Side-chain changes in a minibinder against superoxide reductase

The starting design was a helical minibinder of 89 residues, modelled with its fourth helix lying against superoxide reductase from Enterobacterales. All structures and binding outcomes described here were computed, and none was measured in an experiment.

Target sequence: MLTRNKNADGRGVGHKTSTRVRNSTKPTFSTAAPAFYRCSRCRRLLVQQFAGQGTLSIICCGEPMVELKPHEPTDAAAEQHLPAMVVSGGFESNALSVTVGAPPHPMDGEHHLEWIYLYTFQGGQIKFIAPGDKPSAIFSLAESDAYVYCDRAVCKGNQCKFNCKRGFTAYAYCNRHGLWKNTF

Starting binder sequence: MSPEMEEVVDLSVDLAEAAVFSGDSEAVEELTAEVKALIEKNGIDLEDVIEEVVKEMHEEYSEFSEKEKKALTVKIKIFGRLIILGYFN

Computed backbone of the complex, before any changes:
């Protein structure tokens, strides 16, 4: 049985440097994970952020749009395409930096990322990037998305239930290698 | 393993836990600074550290499936390279 230690999060002293909120209610996701659709002819992007109950069929340029299926972390080329998430910032207001690949993903005219999308408790954010930019984006987190949860009394690996930012998912789209995702 | 390597690996396991699972930015910042300093001071190879961290994390999460362990390995490699080699935003 785990016993939670109080005040390990720096409240009262050094509080402006801590993102951990001890007694917070664990947030739930407001919607299901997004789905992404792309037209093969004009390259139109649609993002389904609030799932309905019916069957969706989207026509663009006279043809059904193609749903993008994310690659998994175990797929070939994952080290160059996997979006990595790093949290920064202070109490109740923080940011999440997403960087794609290590070494960084190419950003030249023939081979580059087009956008990064972050799925959070309260919704999703998308940032478009262009050849010549860094393969990264910074997302501000506020309200329920700013909380960091850990239900462990002591941080001992095998007692971690993936509760801190758990379920946040970053998506990155490579013009050559398609959609990739990583879940916290 | 040398005492210097042991210390770097112990701190790097804590760093991986903070970065990969908890999202504790205060811990990440503090541990990153410590790990970088020790690696530089002792001439330690980051890839050797990553290899040992993967071994320890696989033991800590022994209940993970083989697919989950492979994903964890990739995450540890990416984070270690981004944070320690200065590829971060």
């Amino acid at each position: 049985m785990l016993t939670r230690n109080k005040n390990a999060d720096g409240r009262g002293v050094g509080h402006k440097t801590s993102t951990r909120v001890r007694n917070s209610t664990k947030p739930t996701f407001s919607t299901a994970a997004p789905a992404f659709y792309r037209c093969s002819r004009c390259r139109r992007l649609l993002v389904q952020q609030f799932a309905g109950q019916g069957t969706l069929s989207i026509i663009c340029c006279g043809e059904p749009m193609v749903e993008l299926k994310p690659h998994e972390p175990t797929d070939a080329a994952a080290e160059q395409h996997l979006p990595a998430m790093v949290v920064s910032g202070g109490f109740e207001s923080n940011a999440l930096s997403v960087t794609v690949g290590a070494p960084p993903h190419p950003m030249d005219g023939e081979h580059h990322l087009e956008w990064i999308y972050l799925y959070t408790f309260q919704g999703g954010q998308i940032k478009f990037i262009a050849p010549g930019d860094k393969p990264s984006a910074i997302f501000s987190l506020a309200e329920s998305d700013a909380y960091v949860y850990c239900d462990r009394a002591v941080c001992k690996g095998n007692q971690c239930k993936f509760n801190c930012k758990r379920g946040f998912t970053a998506y990155a789209y490579c013009n050559r290698h398609g959609l990739w995702k990583n879940t916290f | 393993m040398s005492p210097e390597m042991e210390e770097v690996v112990d701190l790097s396991v804590d760093l991986a836990e903070a970065a990969v699972f908890s999202g504790d930015s205060e811990a990440v910042e503090e541990l990153t600074a410590e790990v970088k300093a020790l690696i530089e001071k002792n001439g330690i190879d980051l890839e050797d550290v990553i290899e040992e961290v993967v071994k320890e994390m696989h033991e800590e999460y022994s209940e993970f499936s083989e697919k989950e362990k492979k994903a964890l390995t990739v995450k540890i490699k990416i984070f270690g390279r981004l944070i320690i080699l200065g590829y971060f935003n």

Along helix 4 of the binder, I78 rested against target E79, L82 and A102, with binder V74 and L82 adding nonpolar contacts on either side. Binder K77 and R81 formed salt bridges with target E79, and binder K67 with target E72. Elsewhere, binder E17 paired with target R152, and binder S25 lay against target V87. Each step was made on, and compared with, the best design so far, called the incumbent.

Step 1, I78V, was predicted to be neutral. The binder shifted, but valine, one carbon shorter, still reached target E79, L82 and A102 from helix 4. Either branched side chain seemed able to cover this patch, and the starting design remained the incumbent.

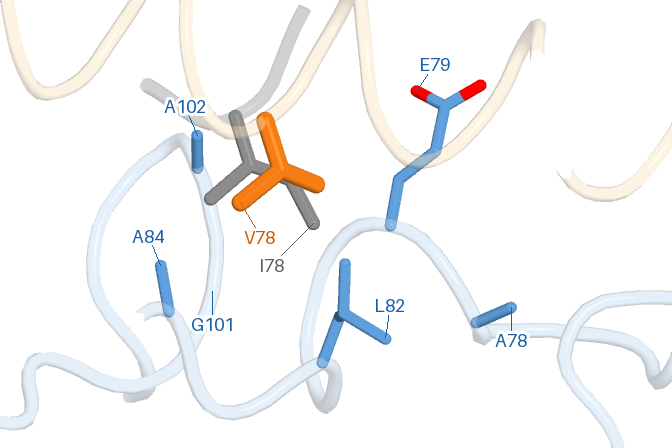
I78V with the old side chain in gray, the new one in orange, and target residues including E79, L82 and A102 in blue. Only one of the repeated predictions is pictured each time, with dashes for its possible hydrogen bonds; a bond that most other predictions lack is treated as absent in the text.

Step 2, S22E, gave a poorer predicted binder and was dropped. The serine in helix 1 had only grazed target C164. The variant could not be placed reliably on the target, so its contacts offered no explanation.

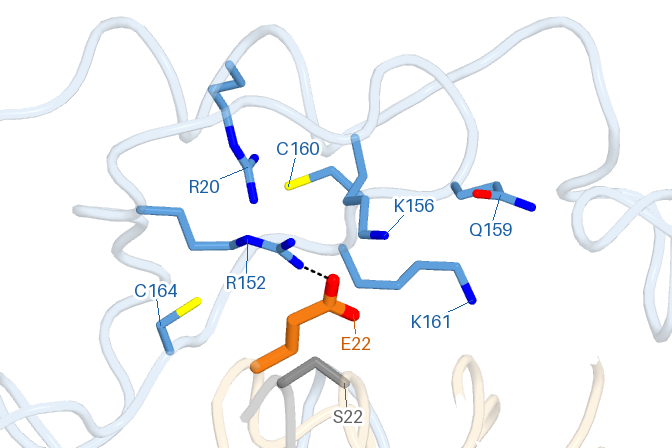
S22E, with target residues including R152, K161 and C164.

In step 3, S22E/S25G/I78V, predicted binding was improved. In a shifted pose, binder E22 formed a salt bridge with target R152, while G25 in helix 2 kept only a faint contact with target V87. Binder V78 added target G101 to its neighbours and binder K75 met target L82, although binder R81 lost its hydrogen bond to the backbone of target A102. Neither S22E nor I78V had helped alone, so the benefit may have come from the glycine or from the combination. All three changes were carried forward.

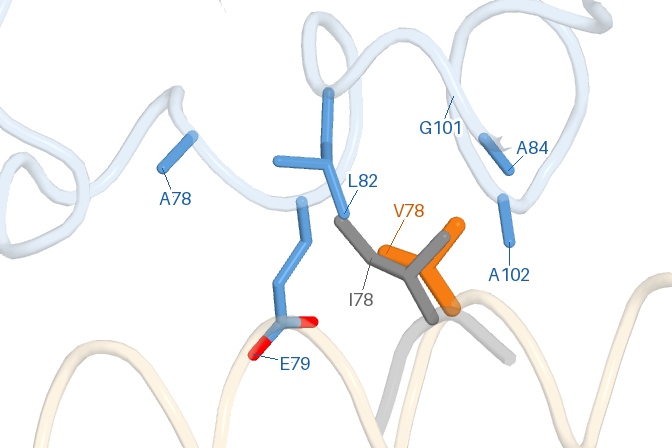
I78V from step 3, with target residues including E79, L82, G101 and A102.

Step 4, E29K, left predicted binding unchanged and was not kept. Neither residue at this helix 2 position made a lasting contact with the target, which probably explains why reversing the charge mattered so little.

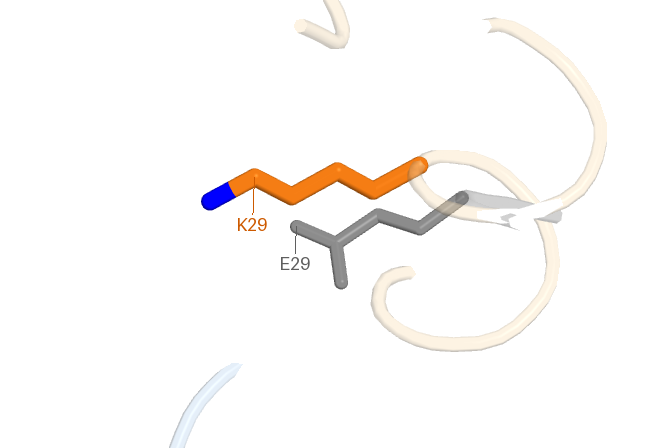
E29K, with no target residue close enough to be drawn.

Step 5, N89M, was expected neither to help nor to hurt. The asparagine at the binder's C terminus had brushed target I138, and methionine found no steady partner. With little to lose or gain there, the incumbent stood.

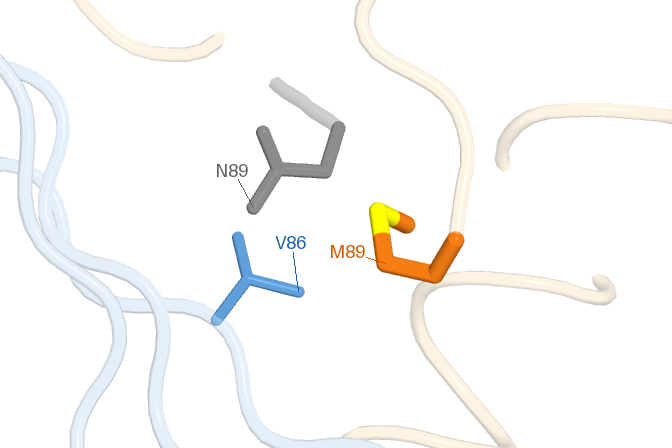
N89M near target V86, with the old binder laid onto the new pose.

Step 6, L31K, was predicted to be neutral. Neither side chain engaged the target steadily from helix 2. The pose moved and a backbone hydrogen bond appeared between binder G23 and target V87, but it brought no evident advantage, and leucine stayed.

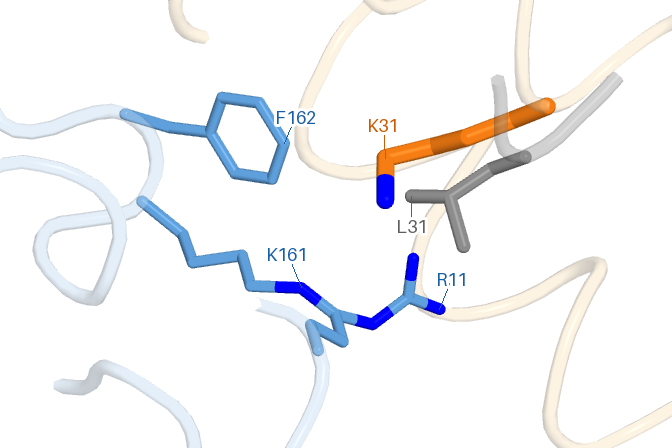
L31K, with target R11, K161 and F162.

With D14H in step 7, predicted binding was about the same. The aspartate in helix 1 had made a glancing contact with target R11, and histidine made no persistent one. The acid seemed to contribute little in this pose, and the incumbent was retained.

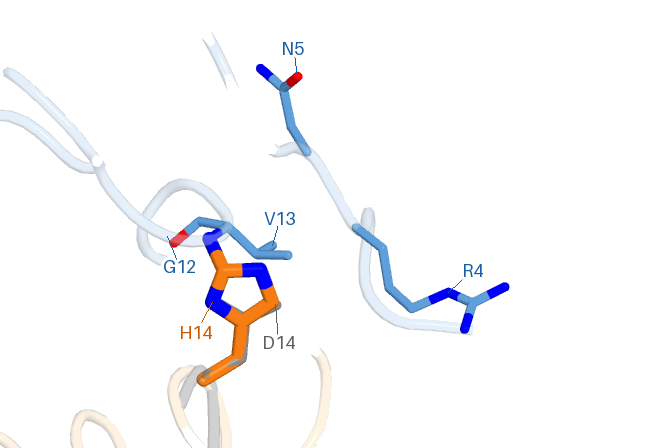
D14H near target R4, N5, G12 and V13, with the old binder laid onto the new pose.

Step 8, V78G, was predicted to be strongly deleterious and was rejected. Valine had nestled among target E79, L82, G101 and A102, and with glycine no dependable pose emerged. Glycine has no side chain to cover that surface and also tends to destabilize helices. Since isoleucine and valine had performed alike, the position appeared to need nonpolar bulk, with some latitude in size.

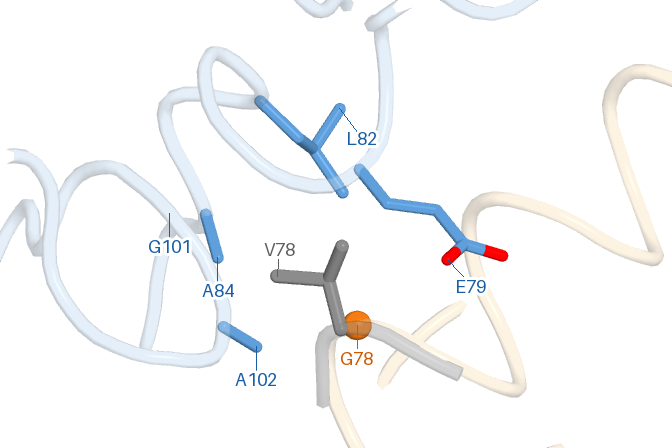
V78G, with target residues including E79, L82, G101 and A102.

Step 9, G25M, made no clear difference to predicted binding. Methionine lay along target V86, V87 and S88, where glycine had hardly reached V87, and binder R81 regained its hydrogen bond to target A102. The extra contacts did not translate into a better design, so glycine remained.

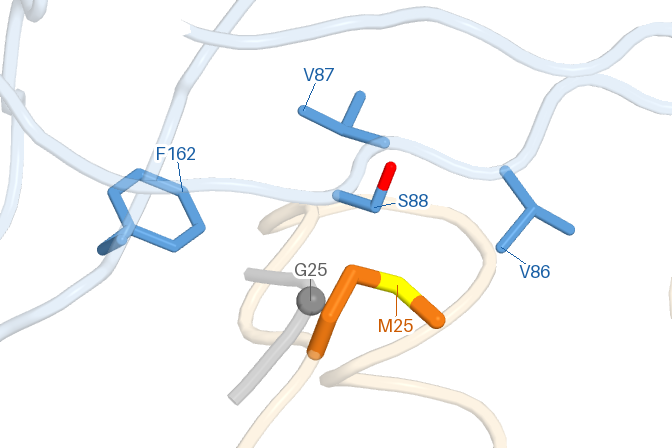
G25M, with target V86, V87, S88 and F162.

Step 10, K77N, was predicted to be beneficial and gave a new incumbent. In helix 4, the lysine's salt bridge with target E79 became a hydrogen bond from the shorter, neutral asparagine. As the binder shifted, its G23 and R81 gained hydrogen bonds to the backbones of target V87 and A102, respectively. Binder L82 and F88 lost contact with target T99, and F88 also with target A84. The benefit may have come from this reseating, and a positive charge at position 77 appeared dispensable.

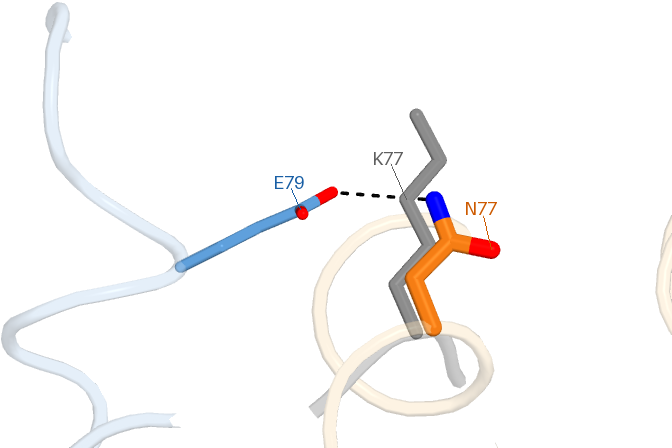
K77N beside target E79.

Step 11, V13W/G23F/E60R, produced a far poorer predicted binder, which was discarded. In the incumbent, V13 in helix 1 had touched target R4, the G23 loop had bonded to the backbone of target V87, and E60 in helix 3 had paired with target K161. The variant had no trustworthy pose. The large rings may have crowded the interface or strained the loop, and arginine may have repelled the target lysine, but these effects could not be separated.

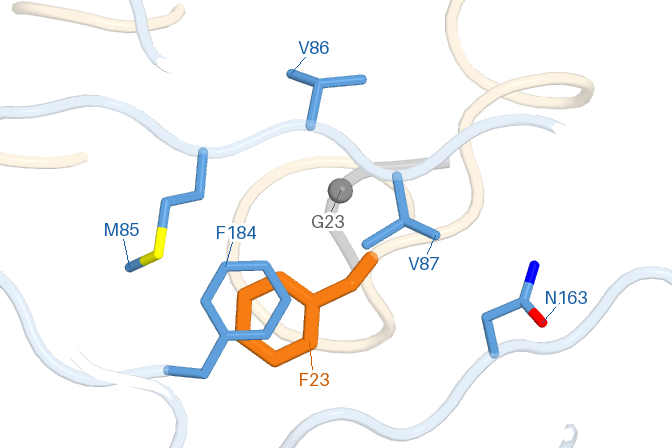
G23F from step 11, with target residues including M85, V86, V87 and N163.

After step 12, E59L/K67R/L82W, predicted binding was greatly reduced, and the incumbent held. Binder E59 in helix 3 had only skimmed target M1, while in helix 4 K67 had formed a salt bridge with target E72 and L82 had rested on target A102. No reliable placement was found for the variant. Tryptophan may have been too large for that spot, although none of the three changes was tested alone.

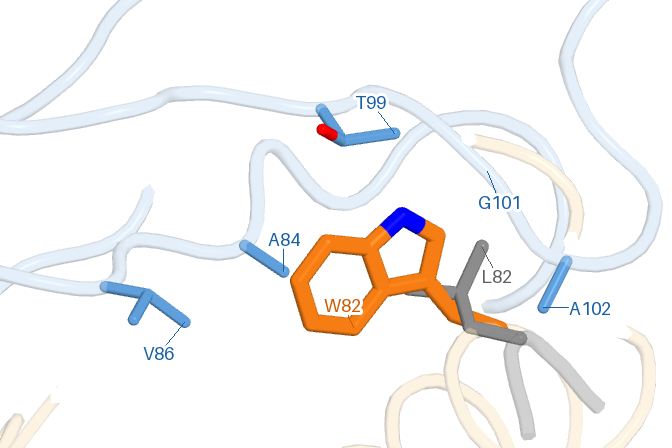
Binder L82W from step 12, with target residues including T99, G101 and A102.

Step 13, F79T, was expected to help, and it was kept. The phenylalanine in helix 4 had pressed against target A84 and V86, whereas threonine only lightly met target L82 and A84. Binder V78 and L82 now reached target G101, and binder L82 recovered target T99, though hydrogen bonds from binder G23, K75 and R81 were lost. Removing the ring plausibly let neighbouring side chains settle more closely onto the target.

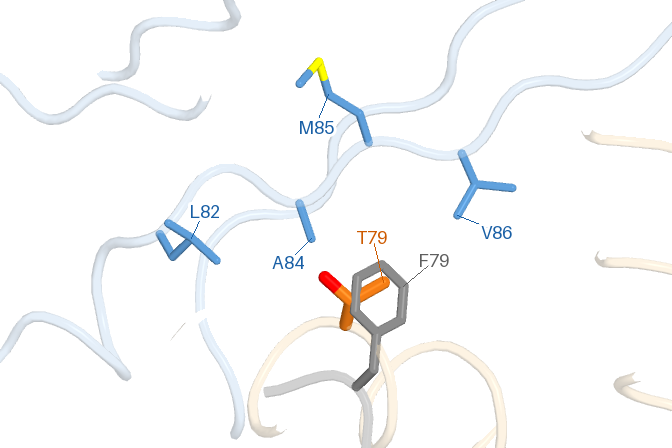
F79T, with target L82, A84, M85 and V86.

Step 14, V74I, was predicted to impair binding, so valine stayed. From helix 4 it had contacted target A78, E79 and L82, and isoleucine kept only the first two. Binder K75 also lost its packing against target L82, as did binder N77 against target E79. The extra carbon, tolerated at position 78, may here have held the helix away from the surface.

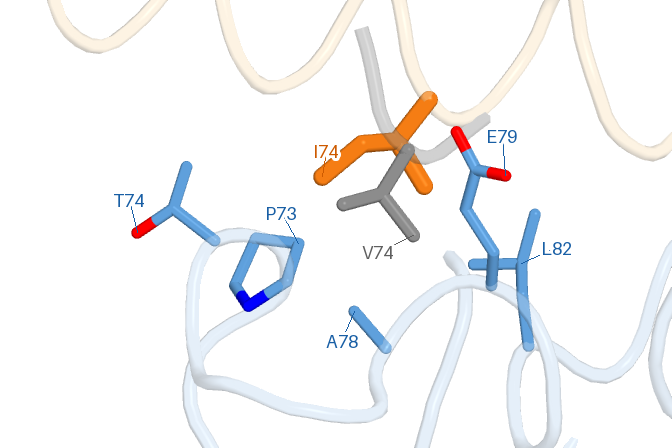
V74I, with target residues including A78, E79 and L82.

Step 15, F21L, yielded a better predicted binder, which became the incumbent. The backbone of this helix 1 residue switched its hydrogen bond from target N163 to R166, and binder V13 came against target R4. Because the contact ran through the backbone in both cases, the smaller side chain probably acted indirectly, by letting the helix reposition.

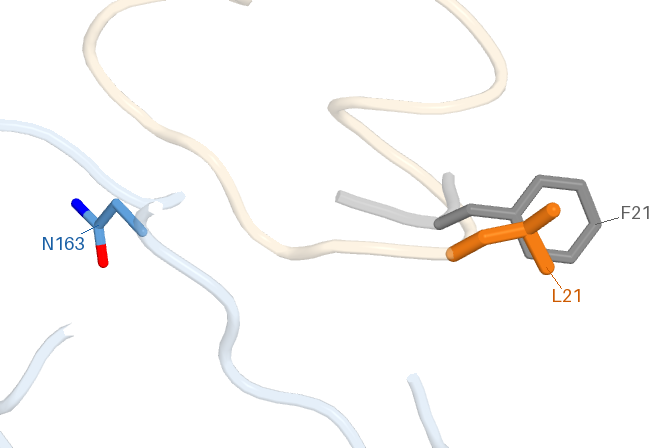
F21L beside target N163.

Step 16, E22Y, was predicted to improve binding and was adopted. Tyrosine gave up the salt bridge with target R152, kept the backbone hydrogen bond with target K165, and laid its ring against target F162 and C164. Binder D14 moved its salt bridge from target R4 to K161, binder E17 engaged target K161 and F162, and binder A71 left target P73. An aromatic ring seemed to suit this nonpolar part of the target loop better than a charged group did.

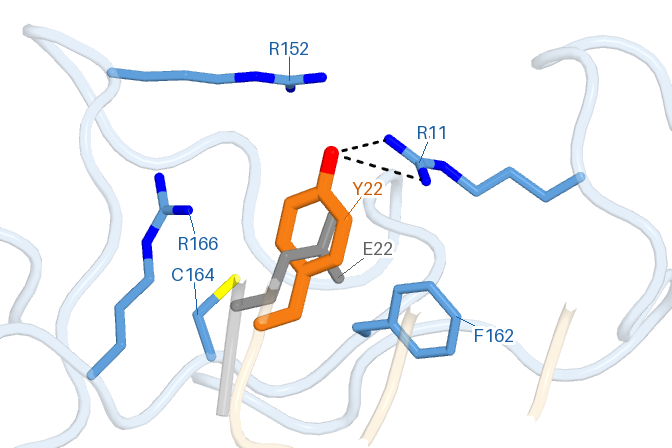
E22Y, with target residues including R152, F162 and C164.

The best design overall was the incumbent after step 16, carrying F21L/S22Y/S25G/K77N/I78V/F79T relative to the start. It was a far better predicted binder than the starting design, and its interface was modelled with confidence.

Final binder sequence: MSPEMEEVVDLSVDLAEAAVLYGDGEAVEELTAEVKALIEKNGIDLEDVIEEVVKEMHEEYSEFSEKEKKALTVKINVTGRLIILGYFN

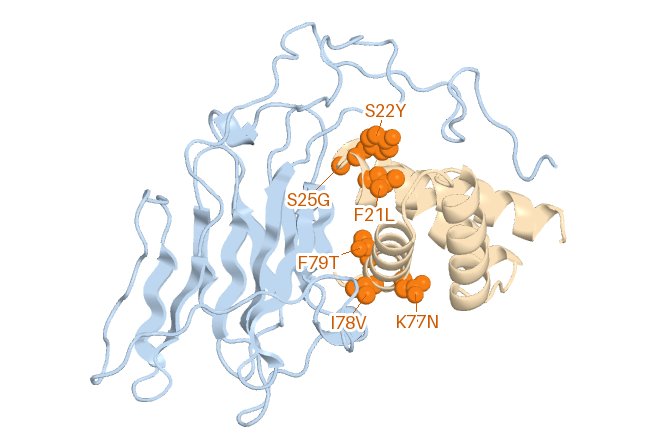
The final complex, with the target in pale blue, the binder in pale orange and the side chains that differ from the start as orange spheres.

Taken together, the predictions favored a binder whose helix 4 covered target A78, E79, L82, G101 and A102 with modest nonpolar side chains: valine at 74, valine or isoleucine at 78, and leucine at 82. Beside these, threonine was preferred to phenylalanine at 79. Polar partners framed the patch, with binder N77 and R81 meeting target E79 and binder K67 meeting target E72, while binder F88 covered the nearby target strands.

On helix 1, the predictions favored leucine at 21 and tyrosine at 22, facing the target loop from K161 to R166. Binder acids at 10, 14, 17, 56 and 60 matched target R4, K6 and K161 in the final model, though their individual worth was not established. The single changes to avoid were glycine at 78, isoleucine at 74 and glutamate at 22 on its own, and the combinations V13W/G23F/E60R and E59L/K67R/L82W were strongly disfavored as groups.